Designing a nanobody against a phage tail protein

Target, a phage tail protein: MVDTFKIYKGQTEVVSGTSPLTITGMEPNTSVPAGEYQVTRVVNGKESERVDIPAFKTLSIAVTGLEFSPKTSTADAGAAGSRQITATVLPENATNKKVNYDISPVTEGLAVSETGNITWTEAVPAGVYTTTGTTEDGKKTAQHTLTLNNQA

Starting nanobody binder (numbered sequentially along the chain): QVQLVESGGGLVQPGGSLRLSCAASGFTVSTYDVGWFRQDPGKEREFVAALRGSDGTPAYADSVKGRFTISRDNAKNTLYLQMNNPKPEDTAVYYCARVALIGGFYSPLFADYWGQGTQVTVSS

Predicted structure:
């Protein structure tokens, strides 16, 4: 039977178990000074004196996915308009949620903002236009399709 | 009783190689985290390399990564440190220790048993 350990923040036991023993529930990408957490070793039910855990920085949380809502929009060509895409970066607590947007085909009067707002002028012809979002971290992608219909 | 005995230290030329051994008794090397630390005179011990007892995963200090390799022989209950391409800054007393991975660290503060140490000198 191997030894067990207890990790404390101040007077509060926050986790216990065998090695490897991690501290959970901390904010990501956060600097923690030495001694803010302490550890004890437990051998045959006897707990040792506390030892300071060295200073550390909590890890960043990587992006695993990107989703758009809505995935499609429609409008009539011949009038200016706009549509806002809502981007959801997964997991919700990912550290770097930056999304870069691009819209194709390249068309005068058609653009997408850094916040996912598609805009077009009355000069943009009827057609199908695809906005692609790409996460800065992990290069995860999602697409939205704008269809501008002909007026009858 | 737990005991750790290092051997294999000595003089080595830069770019050469040296293998350190740590014979363990009183416990099984494959059930505990075991590793190597080193110390210059007047300084604190610093982490070099360790093997995780639960799955054998190695960890290395950045200063030795790619040059040193930690391994174990479970039949001999022995831990090894293969030191390839040593540099003068690797000169130190090397200690074998039974340790733990706590909060993402192998720290000398988390070791409960130490060997006597073996001197490694890399000629300048």

All structures here are computer models, so every binding effect is a prediction, not a measurement.

Step 1. Q: Would phenylalanine 110 to isoleucine, in CDR3, be preferred over the starting design? A: No; predicted binding is about equal. Ile110 keeps the contact with target Val39 and the backbone hydrogen bond to Arg41 but loses Val51 and Ile53, while binder Ile102 also loses Ile53. The ring seems dispensable. The starting sequence remains the working design.

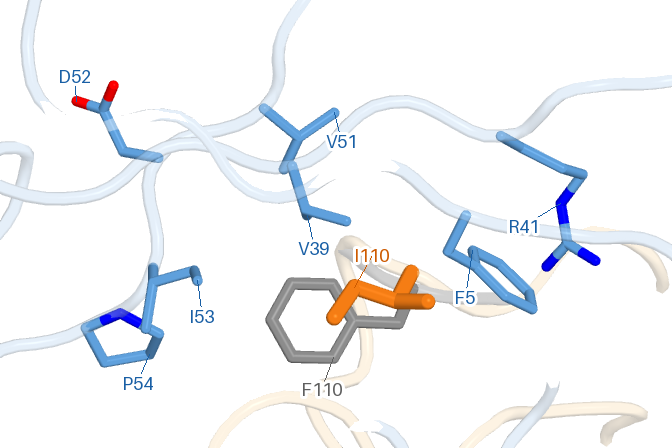
Phenylalanine 110 to isoleucine near target Val39, Arg41 and Val51, with the old side chain gray, the new one orange and target residues blue. Dashes in these pictures mark polar contacts in a single prediction; some don't hold up in repeat predictions, and the text doesn't count them.

Step 2. Q: If built, would isoleucine 102 to aspartate beat the working design? A: Probably not; it is predicted to fall short, with no reliable pose. Ile102, in CDR3, nestles against target Phe5, Ile7, Val39 and Ile53, a hydrophobic patch where burying a charge is likely costly.

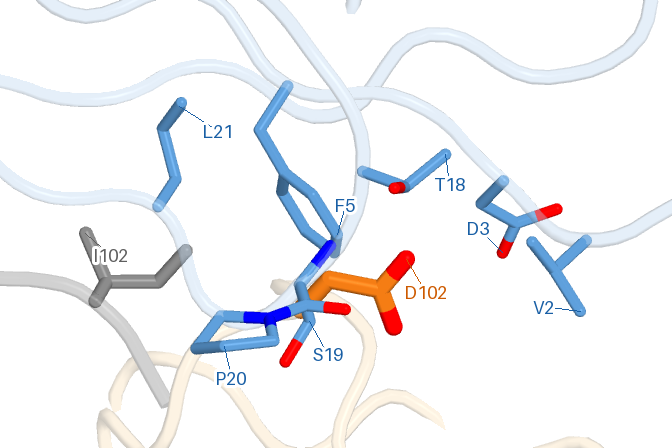
Isoleucine 102 to aspartate, overlaid on the earlier pose, near target Phe5 and Leu21.

Step 3. Q: Would you keep alanine 100 to leucine with aspartate 112 to valine, both in CDR3? A: Drop them; predicted binding suffers greatly, and the pose becomes uncertain. Leucine may crowd target Phe5, where Ala100 rests, and valine cannot form Asp112's salt bridge to target Arg41. Neither effect is isolated.

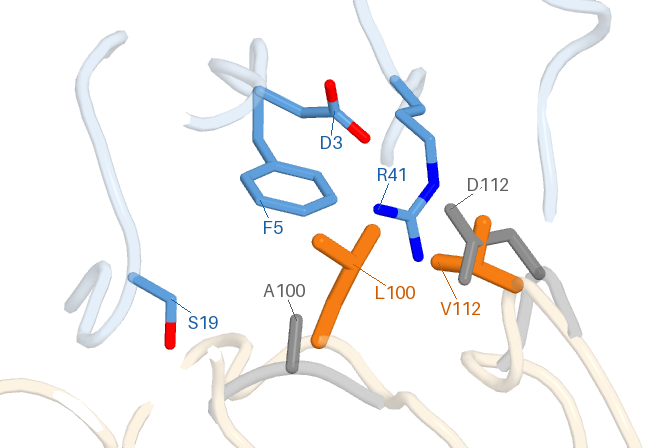
Alanine 100 to leucine and aspartate 112 to valine, overlaid on the earlier pose, near target Phe5 and Arg41.

Step 4. Q: Do threonine 31 to serine, glycine 103 to alanine, leucine 109 to glutamate and phenylalanine 110 to leucine reduce predicted affinity? A: No, they raise it, and all four enter the working design. Ala103 keeps its backbone hydrogen bond with target Leu21 and adds packing against Ile23 and Ile53, plausibly filling a gap. Ser31, in CDR1, still grazes target Val2, and Glu109 still meets Val51. Binder residues 102 and 110 lose target Ile53, while binder Phe105 gains Pro54. No single mutation can take the credit.

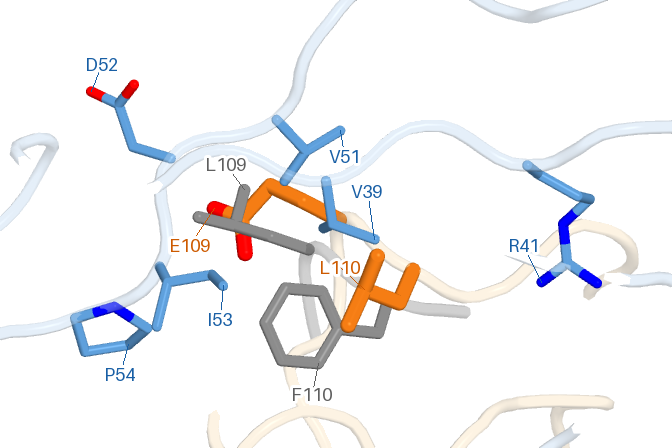
Leucine 109 to glutamate and phenylalanine 110 to leucine near target Val39, Val51 and Ile53.

Step 5. Q: Would arginine 52 to lysine with alanine 100 to glycine bind better or worse? A: Far worse in the prediction, with no dependable pose, so both are dropped. Arg52, in CDR2, lies against target Pro20. Glycine removes the methyl group touching target Phe5 and may loosen CDR3, though either mutation could be responsible.

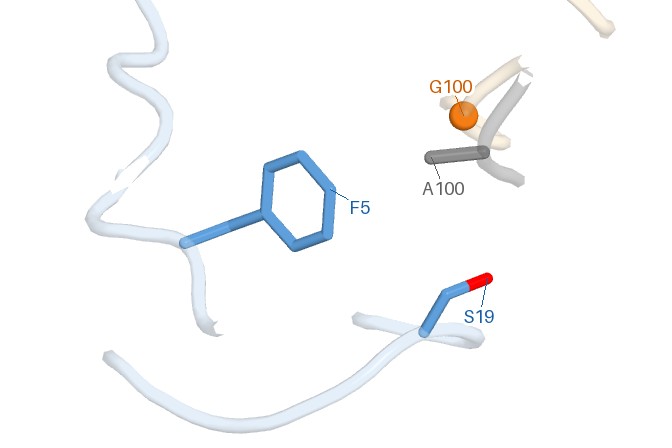
Alanine 100 to glycine, overlaid on the earlier pose, near target Phe5 and Ser19.

Step 6. Q: After valine 99 to asparagine and leucine 101 to tryptophan, is the binder expected to attach better? A: No, far less well, and no convincing pose emerges. Val99 only brushes target Arg41, but Leu101 packs against Pro20 and hydrogen-bonds through its backbone to Ser19 and Leu21. A bulky ring might disrupt this CDR3 pairing, though Asn99 may contribute.

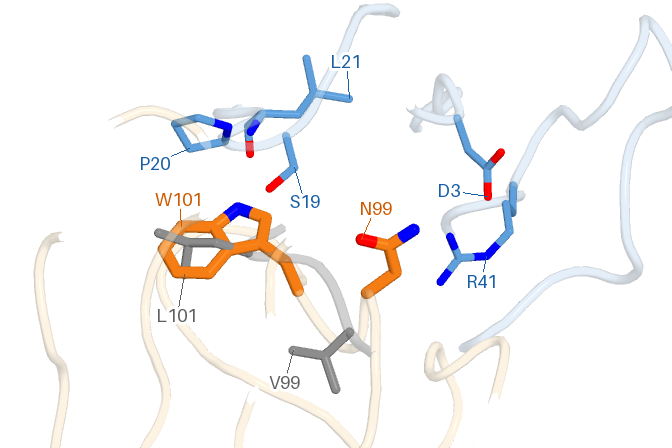
Valine 99 to asparagine and leucine 101 to tryptophan, overlaid on the earlier pose, near target Pro20, Leu21 and Arg41.

Step 7. Q: Would arginine 52 to serine be preferred over the working design? A: Yes, it is predicted to bind better and is carried forward. Serine gives up arginine's packing against target Pro20 and makes no lasting contact, so the contacts do not explain the gain.

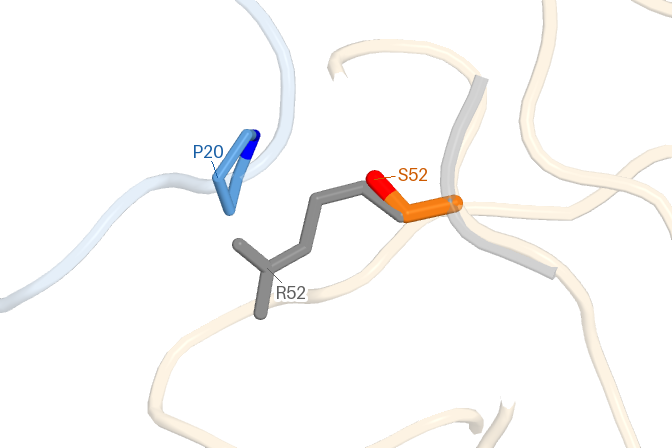
Arginine 52 to serine near target Pro20.

Step 8. Q: If built, would threonine 57 to serine beat the working design? A: Probably not; they are predicted to be even, so Thr57 stays. Neither side chain at this CDR2 position consistently touches the target.

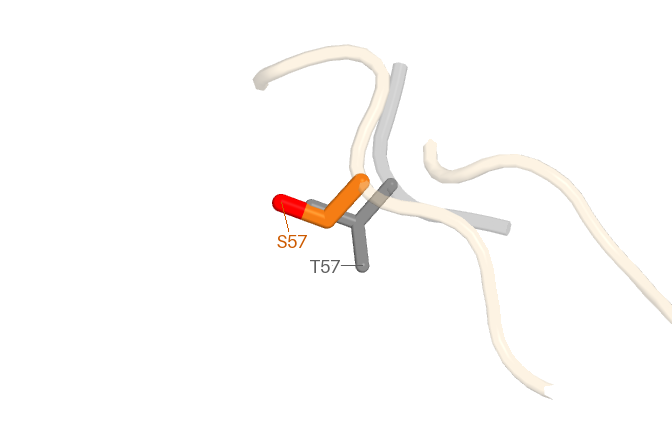
Threonine 57 to serine, with no target residue close enough to show.

Step 9. Q: Would you keep serine 31 to asparagine, tyrosine 32 to phenylalanine, arginine 98 to lysine and serine 107 to valine? A: Drop them; predicted binding suffers. Phe32, in CDR1, adds target Met1 to its Val2 contact, while Asn31 and Val107 only skim the surface. Lys98, in CDR3, gains a salt bridge to target Asp3 but sits near the like-charged Arg41. Repulsion may offset the gains, but the cause is unresolved.

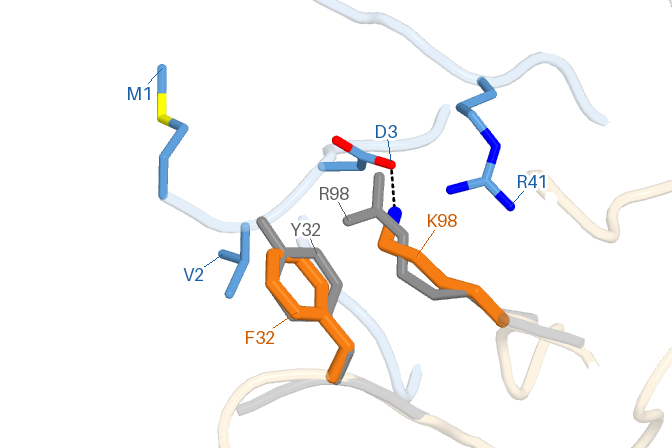
Tyrosine 32 to phenylalanine and arginine 98 to lysine near target Met1, Val2, Asp3 and Arg41.

Step 10. Q: Do valine 29 to isoleucine and serine 107 to leucine reduce predicted affinity? A: No, they raise it, and both join the working design. In CDR3, Leu107 packs against target Pro54, which serine hardly reaches. That nonpolar contact is a plausible cause, since CDR1 position 29 has no stable contact either way, but neither mutation is tested alone.

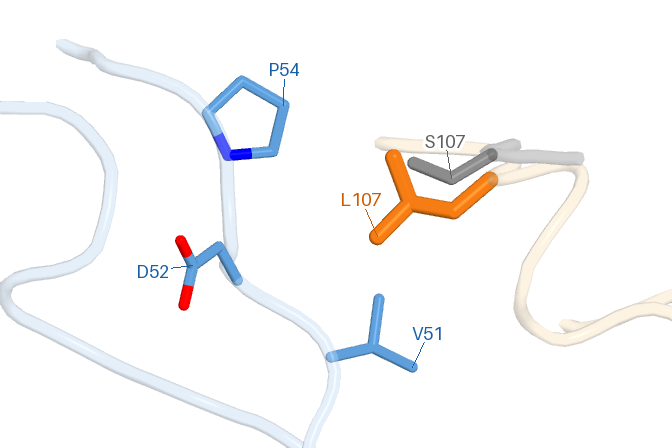
Serine 107 to leucine near target Val51, Asp52 and Pro54.

Step 11. Q: Would leucine 101 to methionine bind better or worse? A: Neither; the prediction is about the same, so Leu101 stays. Methionine preserves the packing against target Pro20 and the backbone bonds to Ser19 and Leu21, suggesting that a similarly sized nonpolar side chain suffices.

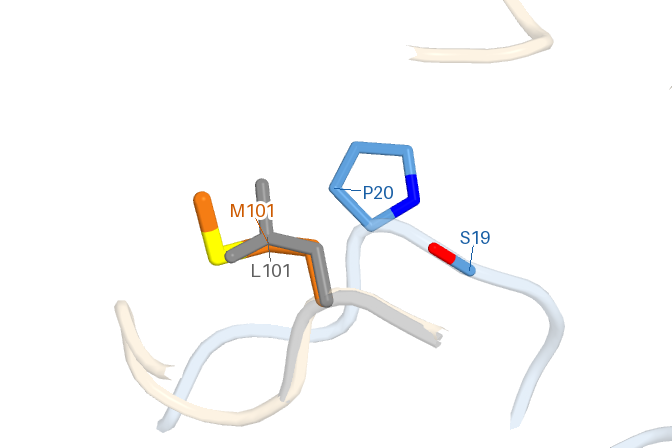
Leucine 101 to methionine near target Ser19 and Pro20.

Step 12. Q: After alanine 111 to tryptophan and aspartate 112 to tryptophan, is the binder expected to attach better? A: No, less well. Trp111 reaches target Phe5, whereas alanine only grazes Arg41. Trp112 lies against target Arg41 and Val43 but forfeits the salt bridge. Binder Arg98 gains a bridge to target Asp3, and binder Leu110 meets Thr40. These additions apparently fail to repay the lost bridge or the added bulk in CDR3.

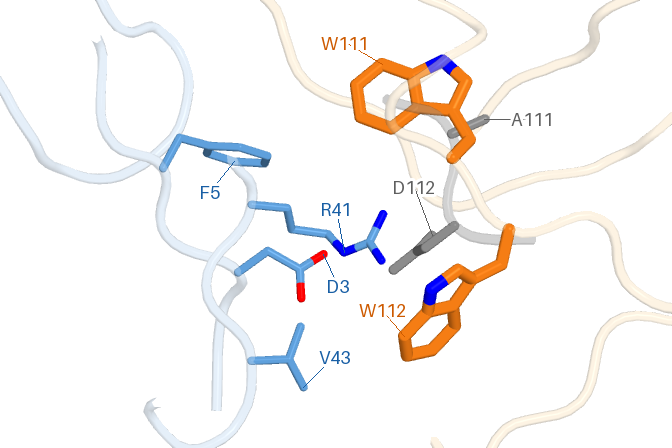
Alanine 111 and aspartate 112 to tryptophan near target Phe5, Arg41 and Val43.

Step 13. Q: Would phenylalanine 105 to tyrosine be preferred over the working design? A: No, the working design is predicted to bind better. Phe105, in CDR3, packs against target Ile53, Pro54 and Phe56. Tyrosine gains a hydrogen bond to the backbone of target Ala55 but loses Phe56, suggesting that the aromatic contact matters more.

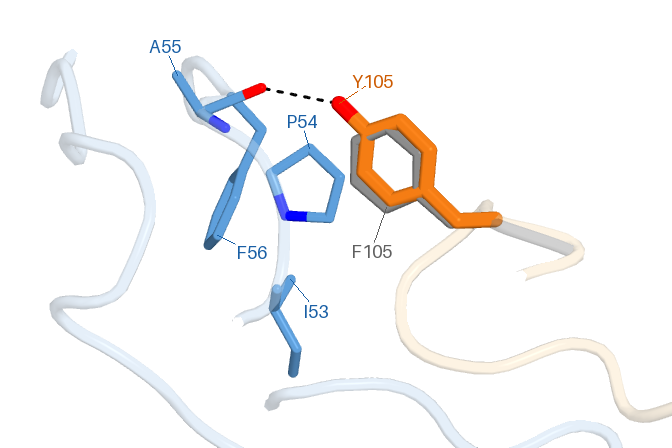
Phenylalanine 105 to tyrosine near target Ile53, Pro54, Ala55 and Phe56.

Step 14. Q: If built, would serine 31 to isoleucine with aspartate 112 to tryptophan beat the working design? A: Probably not; they are predicted to be even, and nothing changes. Ile31 lightly touches target Val2. Trp112 trades the Arg41 salt bridge, and an unfavorable charge near target Asp3, for packing against Asp3, Arg41 and Val43; binder Arg98 again bridges to Asp3. The original bridge therefore seems replaceable, hinting that Trp111 is the liability in step 12.

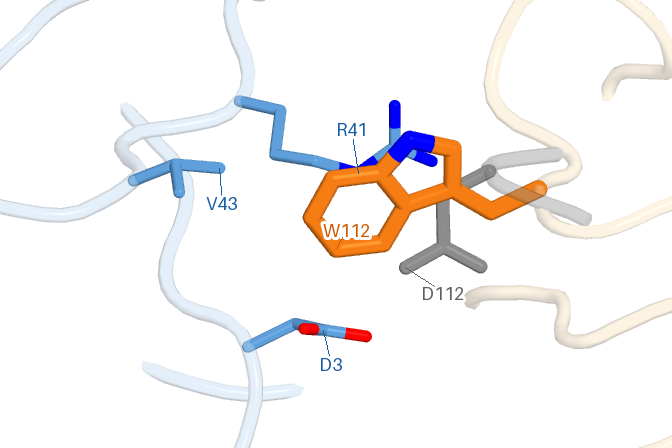
Aspartate 112 to tryptophan near target Asp3, Arg41 and Val43.

Step 15. Q: Would you keep isoleucine 102 to leucine with leucine 110 to tyrosine? A: Drop them; predicted binding suffers. Leu102 keeps target Phe5 and Val39 but loses Ile7 and Leu21, while Tyr110 loses Val51. Since losing Val51 is tolerated in step 1, a poorer fit at 102 is the likelier, though unproven, cause.

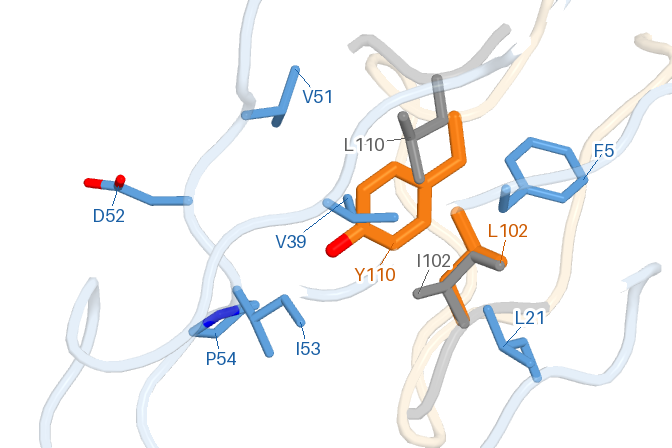
Isoleucine 102 to leucine and leucine 110 to tyrosine near target Phe5, Leu21, Val39 and Val51.

Step 16. Q: Do alanine 100 to methionine, phenylalanine 105 to methionine, leucine 107 to histidine and alanine 111 to aspartate reduce predicted affinity? A: Yes, greatly, leaving no trustworthy pose, so they are dropped. Together they alter the CDR3 residues facing target Phe5, the Ile53 to Phe56 stretch and Arg41. Disrupted nonpolar packing is plausible, but blame cannot be divided.

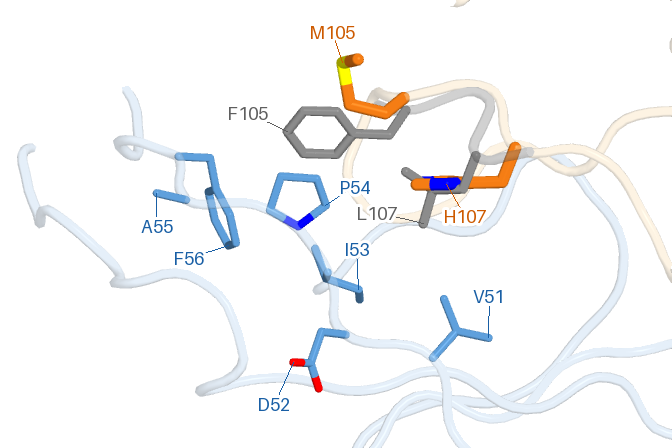
Phenylalanine 105 to methionine and leucine 107 to histidine, overlaid on the earlier pose, near target Ile53, Pro54 and Phe56.

Step 17. Q: Would serine 54 to isoleucine with phenylalanine 105 to leucine bind better or worse? A: Far worse, by prediction. Binder Ile54, in CDR2, packs against target Pro20, which serine merely brushes. Leu105 retains target Pro54 but loses Ile53 and Phe56. As in step 13, losing Phe56 accompanies a decline, although Ile54 may share responsibility.

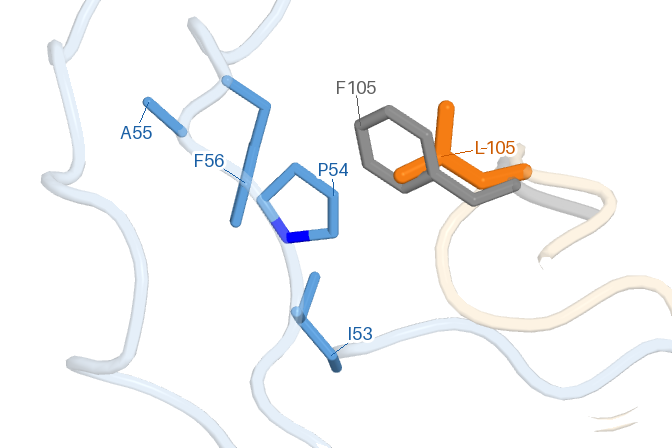
Phenylalanine 105 to leucine near target Ile53, Pro54 and Phe56.

The best design is the working design from step 10, carrying Ile29, Ser31, Ser52, Ala103, Leu107, Glu109 and Leu110. It is predicted to bind far better than the start, with moderate confidence in its interface.

Final sequence: QVQLVESGGGLVQPGGSLRLSCAASGFTISSYDVGWFRQDPGKEREFVAALSGSDGTPAYADSVKGRFTISRDNAKNTLYLQMNNPKPEDTAVYYCARVALIAGFYLPELADYWGQGTQVTVSS

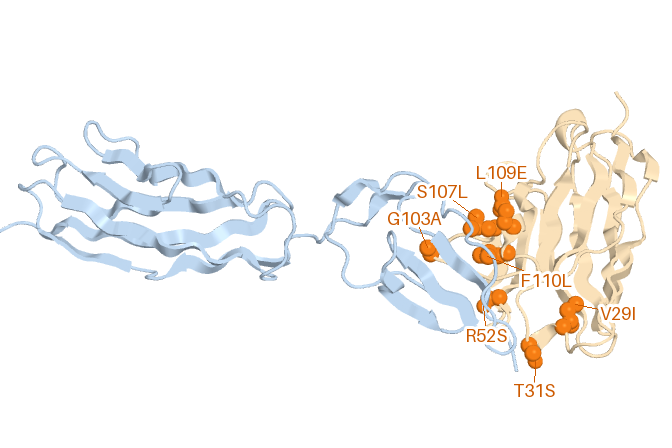
The final complex, with the target pale blue, the binder pale orange and side chains differing from the start as orange spheres.

The predictions favor a largely nonpolar CDR3 whose backbone pairs with target Leu21 at binder positions 101 and 103. They favor isoleucine at 102 against target Phe5, Ile7, Leu21 and Val39, and phenylalanine at 105 against Ile53, Pro54 and Phe56. Position 101 accepts leucine or methionine, and in CDR2 serine is preferred to arginine at 52. On evidence from combined mutations, alanine suits 100 and 103, and leucine suits 107. Position 110 tolerates several hydrophobic side chains, and 112 can apparently meet target Arg41 through a salt bridge or packing.

The predictions discourage a charge at 102 and a hydroxyl on the ring at 105. Less certainly, they argue against removing that ring, resizing Ala100 or placing tryptophan at 101 or 111.